Substitutions in a minibinder designed against a MarR family transcriptional regulator

The target was a MarR family transcriptional regulator from Lactobacillaceae.

Target sequence, possibly a single domain: MLIGRLVKQANNAMNQEMNAFAQQYGLTGTQMSIIDFLTHFPGNSCDQHQIENEFGIKRSTTTVLLQRMAKKNLIERYPSPEDRRQKIVTLTAEGQKLSSDVSAYITQYEEKLKADFSEQDISKIKRFLSTMIKEK

Starting sequence of the 72-residue minibinder: GLSPKEQAGKEAMLEMIFQARKANAKPVRALANLVWENPEDDPIYEAFKKQWKIFHKTSIALNEADALVKAL

Predicted starting complex, target first:
């Protein structure tokens, strides 16, 4: 089995589980991941292009996805006073309440991934995946 | 763990922070839109941008307060 095929299949399986979890909130796995991503920024707020880059999603698709989240009052999206070319995306107070459930799910999923592996094994796996991400 | 009285106090503080964040979000959004509508060389533009920054920093502080209370 080629390592590249395994990585692709593992990603598909992870996305399927995230989508199943997200469905109880009427969201996609990507939308739930955006909620978690926002919590790692000061003010739970970032530029829209940072979301596009993190998730590898075209601007037009990202805009539609964020507009749907805004209709559910999970985020707000408004022009950046510091860069007129950008929109700021901010987690609402309502979205932040949801982020605790998302963080708990991600922690539980991470614990499941590690369950049968030593810390030394996990360290090697992280190094391998990080090498792939760095454009090699 | 927290006693029932302490837990009720923690939840009350979290609710107050939630309401503060909700109230603060309105001026953040409104001021950002006002800055967008005004040219850079208009003095009111700089005033709106300064006000937006104050409410944006307040959002950061409220997030920090929320995290500290949750850790209790």
């Amino acid at each position: 089995m080629l390592i590249g095929r395994l990585v692709k299949q593992a990603n598909n399986a992870m996305n399927q589980e995230m989508n199943a979890f997200a469905q109880q909130y009427g969201l996609t796995g990507t939308q739930m991941s955006i909620i978690d991503f926002l919590t790692h920024f000061p003010g739970n707020s970032c530029d829209q292009h940072q979301i596009e880059n993190e998730f590898g999603i075209k601007r037009s698709t990202t805009t539609v996805l964020l507009q749907r989240m805004a209709k559910k009052n999970l985020i707000e999206r408004y022009p950046s006073p510091e860069d007129r070319r950008q929109k700021i995306v901010t987690l609402t107070a309502e979205g932040q309440k949801l982020s605790s459930d998302v963080s708990a799910y991600i922690t539980q999923y991470e614990e499941k991934l590690k369950a049968d592996f030593s810390e030394q094994d996990i360290s090697k796996i992280k190094r391998f995946l990080s090498t792939m991400i760095k454009e090699k | 763990g927290l006693s029932p009285k302490e837990q009720a106090g923690k939840e009350a503080m979290l609710e107050m922070i939630f309401q503060a964040r909700k109230a603060n979000a309105k001026p953040v959004r409104a001021l950002a839109n006002l800055v967008w509508e005004n040219p850079e060389d208009d003095p009111i533009y700089e005033a709106f941008k300064k006000q937006w920054k104050i409410f944006h920093k307040t959002s950061i502080a409220l997030n920090e307060a929320d995290a500290l209370v949750k850790a209790l």

Binding was never measured; all structures and outcomes described here are computational predictions.

1. R29N in the binder's first helix and D66T in its second were together predicted to weaken binding relative to the starting design. Arg29 had formed a salt bridge with target Glu76 and rested against target Tyr78, while Asp66 had hydrogen-bonded to target Gln96. The mutant could not be placed reliably on the target. A short, neutral asparagine cannot keep the salt bridge, although either substitution may have been responsible.

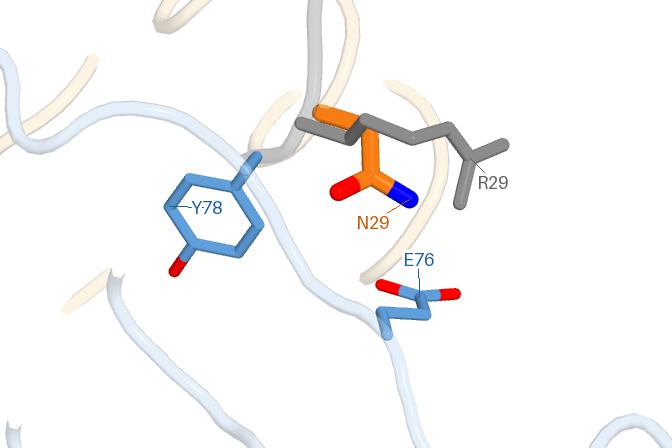
R29N near target Glu76 and Tyr78, with the old side chain in gray, the new one in orange and target residues in blue. Dashes in these pictures mark polar contacts in a single prediction; the description keeps to bonds found in a majority of the models.

2. Predicted binding was reduced when the starting design received V28S and V35K in the first helix. Val28 had lain against target Tyr78 and Val35 against target Pro81. No dependable binding geometry emerged, possibly because a small hydroxyl group and a charged amine were poor partners for these rings.

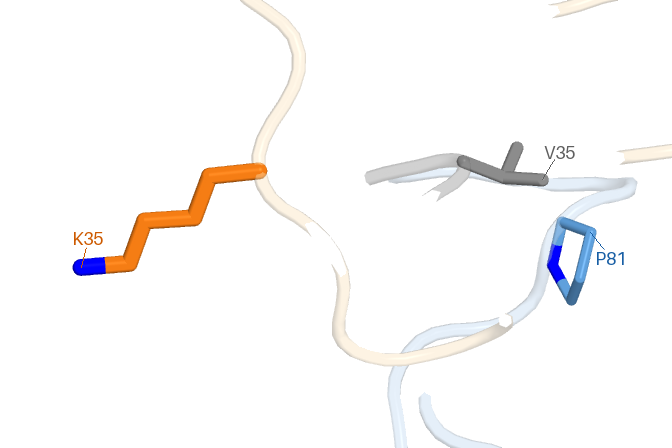
V35K beside target Pro81, with the mutant superimposed on the earlier design's pose.

3. N38Y, in the loop between the binder's helices, and F48Y, in the second helix, were predicted to strengthen binding. Asn38 had only grazed target Arg84, and neither Phe48 nor the new tyrosines made persistent contact. Nearby, binder Trp36 exchanged a backbone hydrogen bond with target Arg84 for one to the backbone of Ser80, and settled against target Ser80 and Pro81. The benefit therefore appeared indirect. Both substitutions were carried forward.

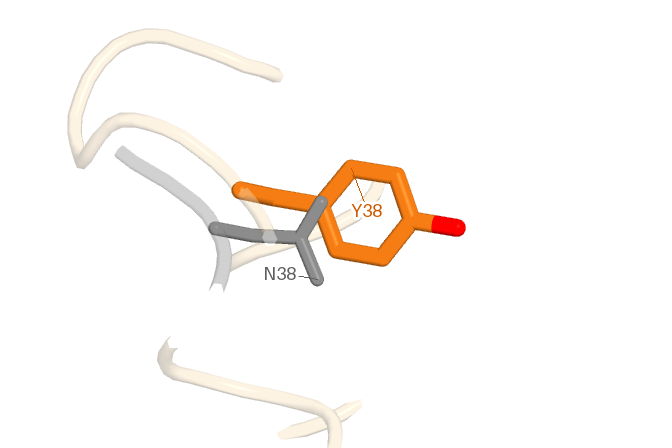
N38Y, with no target residue near enough to be drawn.

4. The combination of F18V and D66E was expected to hurt binding. Phe18, in the first helix, had covered Ala93, Glu94 and Lys97 on a target helix, whereas valine scarcely reached Ala93 and Lys97. Glu66 brushed target Gln96 without the hydrogen bond made by Asp66. Removing the broad aromatic surface was a plausible cause, but the two effects were not separated.

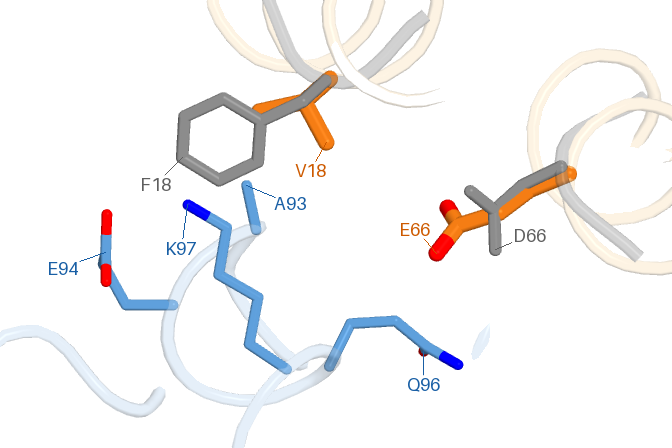
F18V and D66E with target Ala93, Glu94, Gln96 and Lys97.

5. A large predicted loss followed A25N, A32G and W36Y, all in the first helix. Ala25 had lightly touched target Glu76, Ala32 had sat against target Tyr78 and Pro81, and Trp36 had spanned Pro79, Ser80, Pro81 and Arg84 in a target loop. The mutant had no reliable placement. Glycine may have removed packing and loosened the helix, while tyrosine offered a smaller ring.

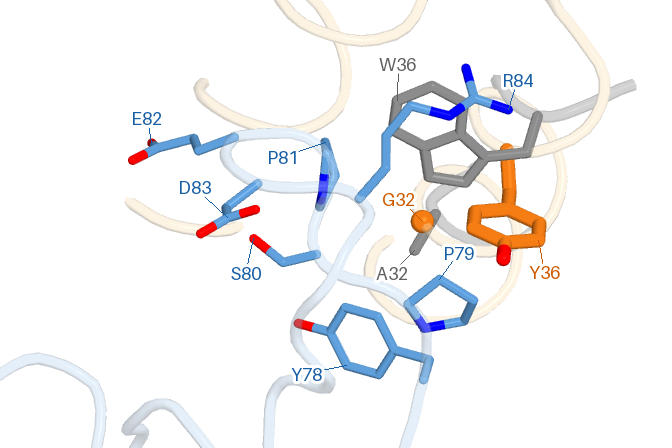
W36Y and A32G beside the target segment from Tyr78 to Arg84.

6. V28L alone improved predicted binding. Leucine made less contact with target Tyr78 than valine had, so local packing did not explain the result. Elsewhere, binder Lys22 reached target Ala93, binder Trp36 reached target Asp83, and binder Tyr45 hydrogen-bonded to the backbone of target Pro81, although binder Trp52 and Asp66 lost interactions. The longer side chain may have shifted how the binder sat. Leu28 was retained.

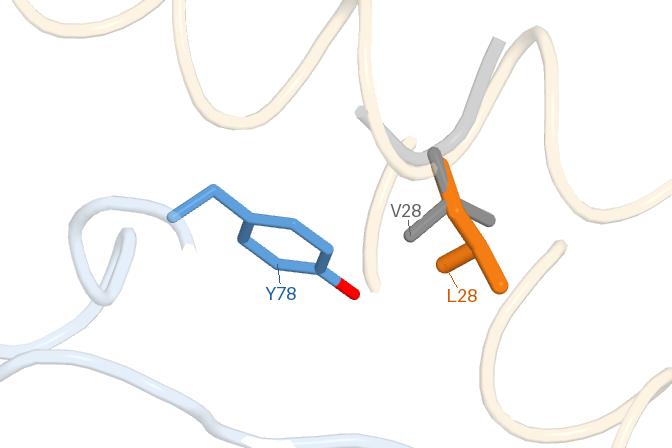
V28L next to target Tyr78.

7. On its own, W36Y was predicted to weaken binding greatly. Trp36 had contacted target Pro79, Ser80, Pro81, Asp83 and Arg84 and hydrogen-bonded to the Ser80 backbone; tyrosine kept only Pro79. Salt bridges from binder Lys49 and Lys53 to target Glu82 also disappeared. In this sequence context, the larger indole ring seemed to hold the binder against the target loop.

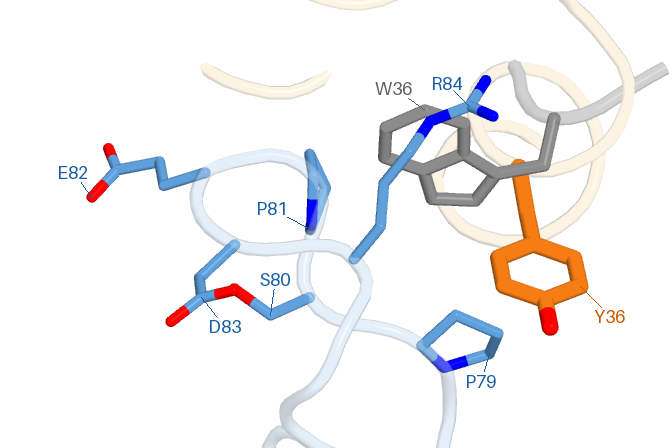
W36Y against the target loop from Pro79 to Arg84.

8. R21F with D66E gave a large predicted gain. Phe21, in the first helix, lay against target Ala93 and Gln96 as arginine had, and the longer Glu66 made a hydrogen bond to Gln96 that Asp66 had by then lost. Binder Leu28 closed onto target Tyr78, and binder Val35 and Tyr38 formed backbone hydrogen bonds with target Arg84, while binder Trp36 released target Ser80. These distant changes suggested a repositioned interface. Both substitutions entered the best design so far.

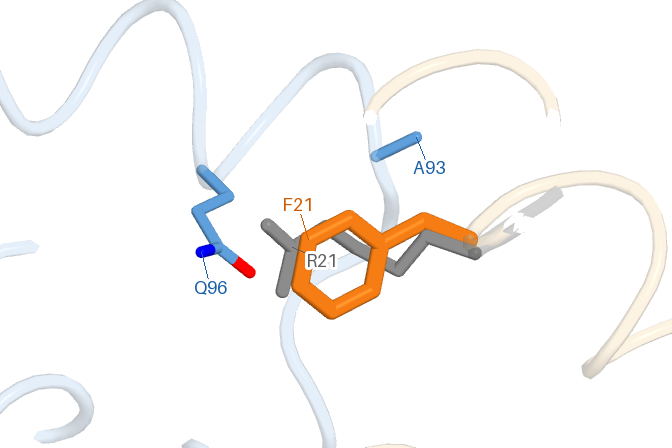
R21F with target Ala93 and Gln96.

9. Predicted binding was essentially unchanged by the reversion E66D. The shorter aspartate lost the hydrogen bond to target Gln96 and remained only marginally in contact. That bond thus appeared to contribute little, which pointed to R21F as the main source of the preceding gain. Glu66 stayed in place.

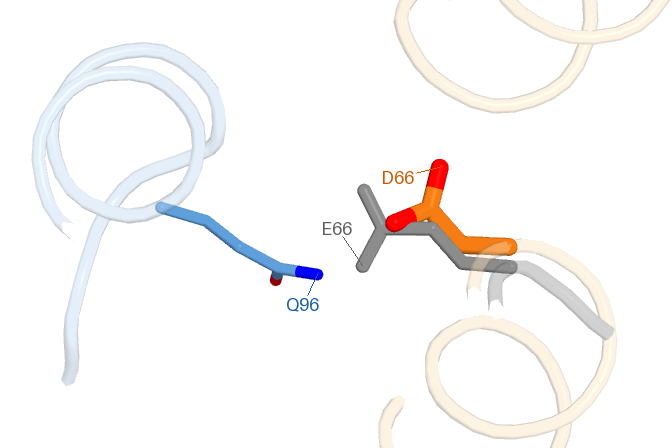
E66D beside target Gln96.

10. The mutant carrying F21R, W36Y and E37A was expected to hurt binding severely. Arg21 preserved the contacts with target Ala93 and Gln96. Trp36 had rested on target Arg84 and Arg85, whereas Tyr36 met target Pro79 and made a backbone hydrogen bond with Arg84. Neither Glu37 nor Ala37 engaged the target steadily. Binder Leu28 lost target Tyr78 and binder Tyr45 lost its bond to target Ser80, but other packing formed, so the contacts did not readily explain the size of the loss.

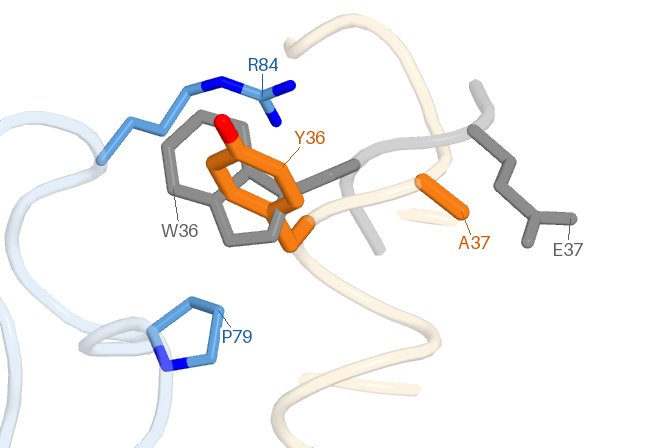
W36Y and E37A with target Pro79 and Arg84, the old binder superimposed on the new pose.

11. The mutant carrying F21R, W36Y and P43E was expected to help binding. Arg21 kept its packing and added a hydrogen bond to target Gln96. Tyr36 hydrogen-bonded to the backbone of target Arg77 and lay against target Pro79 and Lys87. Position 43, early in the second helix, made no lasting contact before or after, yet binder Pro39 gained a backbone hydrogen bond and binder Asp42 a salt bridge, both with target Arg84. Since the previous mutant shared the first two substitutions, replacing Pro43, keeping Glu37, or both evidently mattered. Removing the rigid proline may have let this region fit the target loop differently. All three substitutions were carried forward.

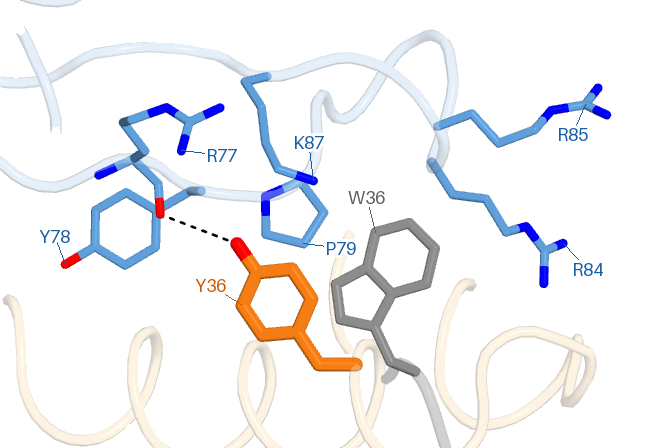
W36Y among target Arg77, Tyr78, Pro79, Arg84, Arg85 and Lys87.

12. Y36E and I60V sharply reduced predicted binding. Tyr36 had engaged target Arg77, Pro79 and Lys87, and Ile60, in the second helix, had touched target Pro42. No trustworthy complex was obtained. Glutamate probably could not replace the ring and its hydroxyl group, although the shorter Val60 may have contributed.

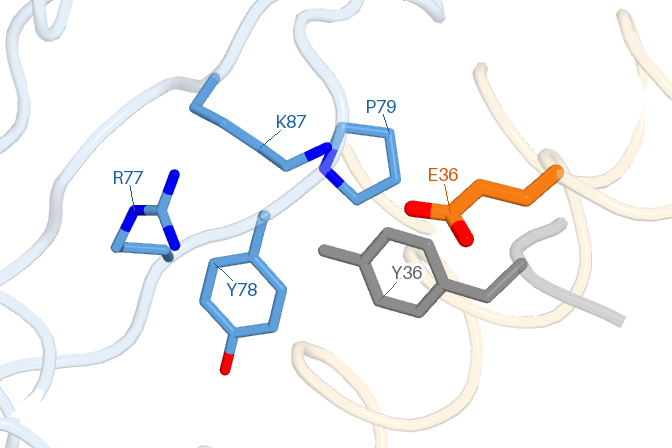
Y36E with target Arg77, Tyr78, Pro79 and Lys87, the mutant overlaid on the earlier design's pose.

13. L28V with D42E produced no appreciable predicted change. Valine still reached target Tyr78, and Glu42, at the start of the second helix, maintained the salt bridge with target Arg84. Binder Phe55 gained contact with target Tyr78, while binder Arg21 lost its hydrogen bond to target Gln96. Both substitutions preserved side-chain character, which may explain the tolerance. Neither was kept.

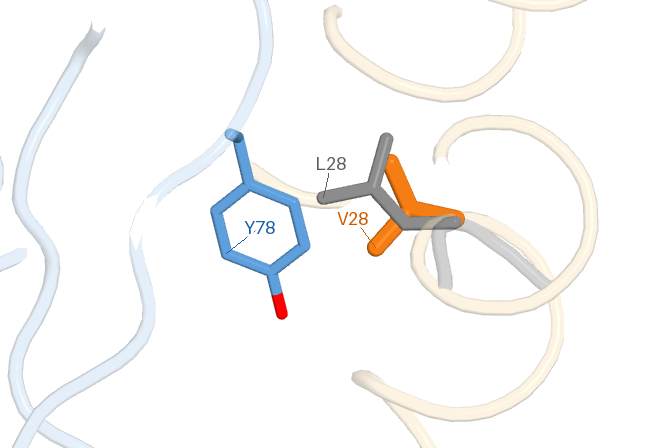
L28V next to target Tyr78.

14. Pairing L28V with Y36E led to a large predicted loss. Leu28 had contacted target Tyr78 and Tyr36 the neighboring Arg77 and Pro79, but the mutant could not be positioned with confidence. Because Val28 had just been tolerated and both Glu36 mutants fared badly, replacement of the aromatic ring by a carboxylate was the likely cause.

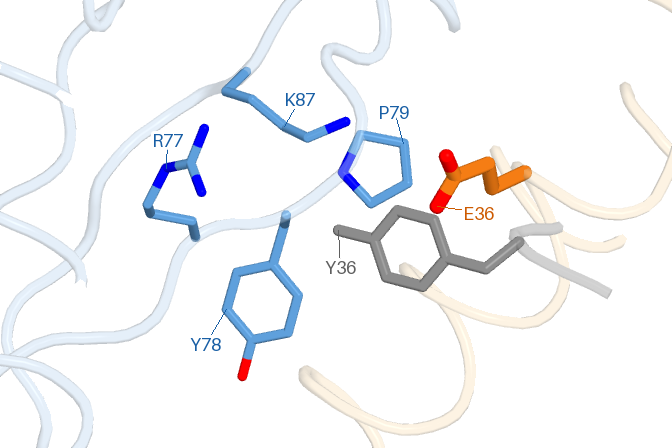
Y36E near target Arg77, Tyr78, Pro79 and Lys87, with the mutant placed on the earlier design's pose.

15. A25V, A32Y and H56T were jointly predicted to weaken binding. Val25, like alanine, only skimmed the target, and Tyr32 contacted the same target residues as Ala32, Tyr78 and Pro79. In the second helix, Thr56 largely gave up the contact of His56 with target Pro42. Binder Arg21 and Tyr36 lost their hydrogen bonds, and binder Val35 left target Pro79. Added bulk may have displaced the first helix, though no single substitution could be blamed.

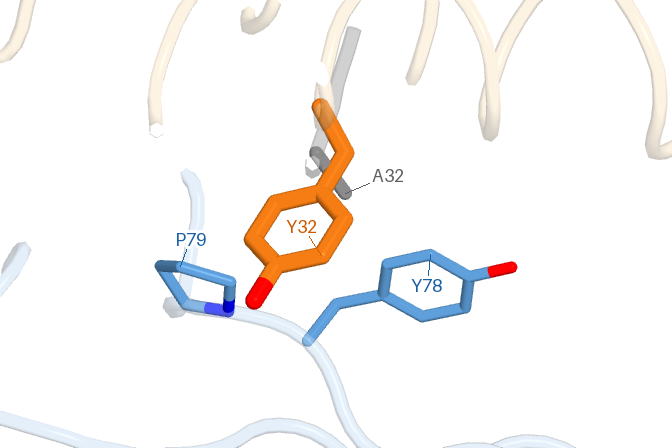
A32Y against target Tyr78 and Pro79.

16. S3T and D42E were expected neither to help nor to hurt. Position 3, in the binder's N-terminal loop, had no steady contact with either side chain. Glu42 again paired with target Arg84, suggesting that charge mattered more than length there. Binder Arg21 lost its hydrogen bond to target Gln96 without evident cost. The mutant was not adopted.

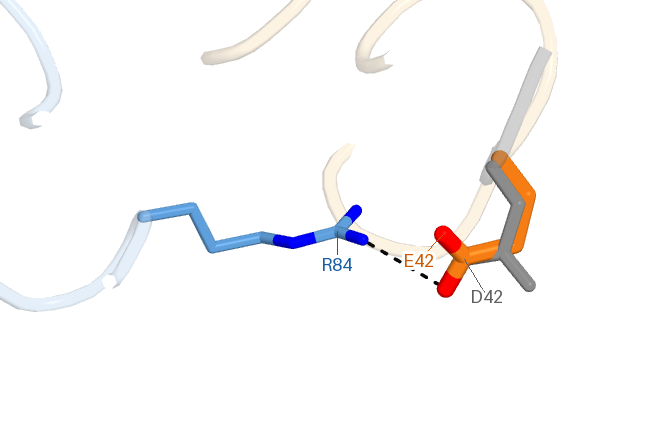
D42E beside target Arg84.

17. Predicted binding was greatly reduced by R29E and A32G. Arg29 had formed a salt bridge with target Glu76, and Ala32 had fitted against target Tyr78 and Pro79. No credible binding geometry remained. Glutamate would face a like charge, and glycine would remove a packing methyl group from the helix. Both explanations agreed with earlier mutants, but neither substitution was tested alone.

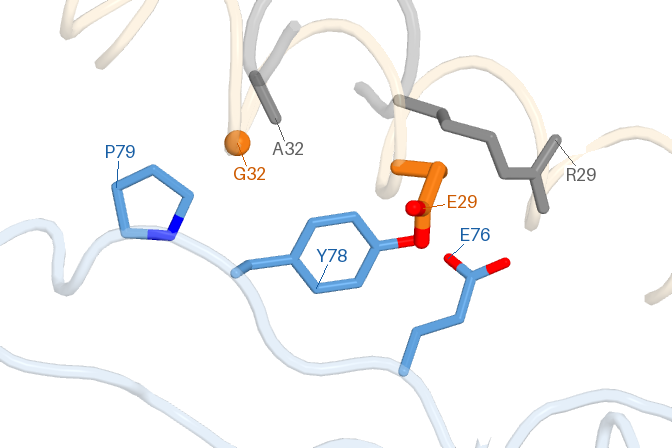
A32G and R29E with target Glu76, Tyr78 and Pro79, the mutant overlaid on the earlier design's pose.

18. A32M and S59N left predicted binding about the same. Methionine kept the contacts with target Tyr78 and Pro79, perhaps because its flexible chain could adapt to the space. Ser59, in the second helix, had rested against target Gly43, whereas asparagine only grazed Gly43 and Thr90. Binder Tyr36 switched its hydrogen bond from target Arg77 to Lys87. Neither substitution was retained.

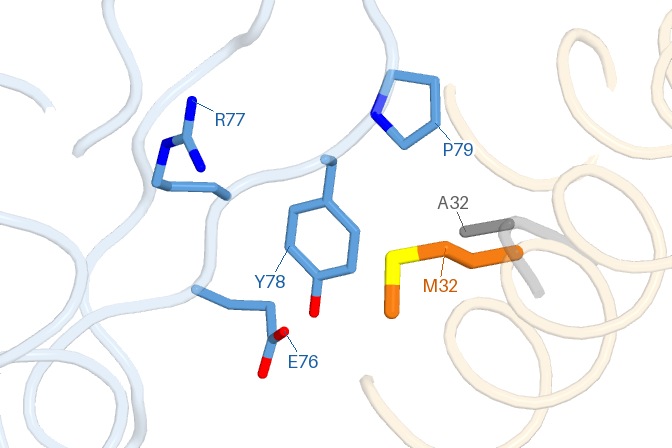
A32M with target Glu76, Arg77, Tyr78 and Pro79.

19. L28W together with Y45D resulted in a predicted loss. Trp28 extended beyond target Tyr78 to Glu76, Ile88 and Thr90. Asp45, in the second helix, formed a salt bridge with target Arg84, but Tyr45 had packed against that residue and hydrogen-bonded to the target backbone at Ser80, Pro81, Asp83 and Arg84. Binder Ala32 and Val35 also lost target Pro79. The new contacts apparently did not offset the missing tyrosine network, possible crowding by tryptophan, or both.

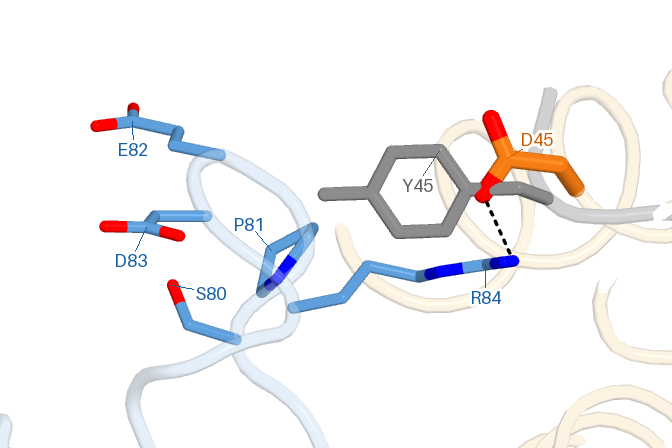
Y45D beside the target loop from Ser80 to Arg84.

The best design overall was mutant 11, which was predicted to bind far more strongly than the starting design and differed from it by V28L, W36Y, N38Y, P43E, F48Y and D66E.

Final sequence: GLSPKEQAGKEAMLEMIFQARKANAKPLRALANLVYEYPEDDEIYEAYKKQWKIFHKTSIALNEAEALVKAL

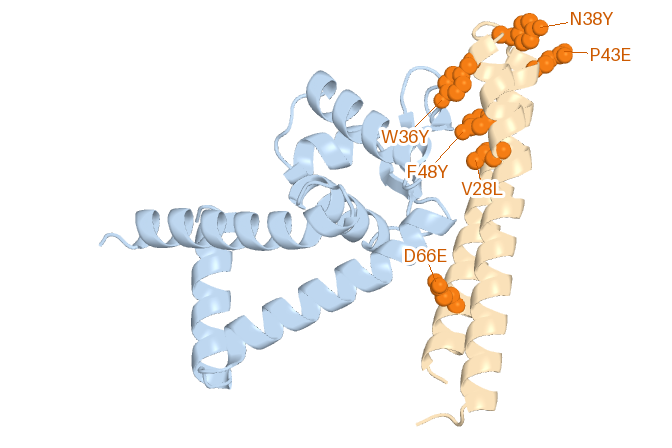
The final complex, with the target in pale blue, the binder in pale orange and side chains that differ from the start as orange spheres.

The predictions favored a binder that covered target Tyr78 and Pro79 with nonpolar side chains and hydrogen-bonded to the adjoining loop. In the confidently modelled final interface, binder Leu28, Ala32, Val35 and Trp52 supplied packing, while binder Tyr36, Tyr45 and Tyr48 combined packing with hydrogen bonds to the target backbone. Binder position 36 favored an aromatic ring, with tyrosine succeeding tryptophan only in the mutant that also replaced Pro43. Position 28 suited leucine or, later, valine, and position 32 accepted alanine or methionine.

Complementary charges were also favored: binder Arg29 opposite target Glu76, and either acidic residue at binder position 42 opposite target Arg84. On the target helix, binder Phe18 covered Ala93, Glu94 and Lys97, binder Lys22 paired with Glu94, and phenylalanine or arginine at binder position 21 lay against Ala93 and Gln96. Individual hydrogen bonds to target Gln96 appeared dispensable. Binder His56 and Ile60 covered target Pro42.

The predictions argued against binder Glu36, Asn29 or Glu29, Gly32 or Tyr32, Val18, Asp45, and polar residues at positions 28 and 35, although each of these was tested only alongside other substitutions.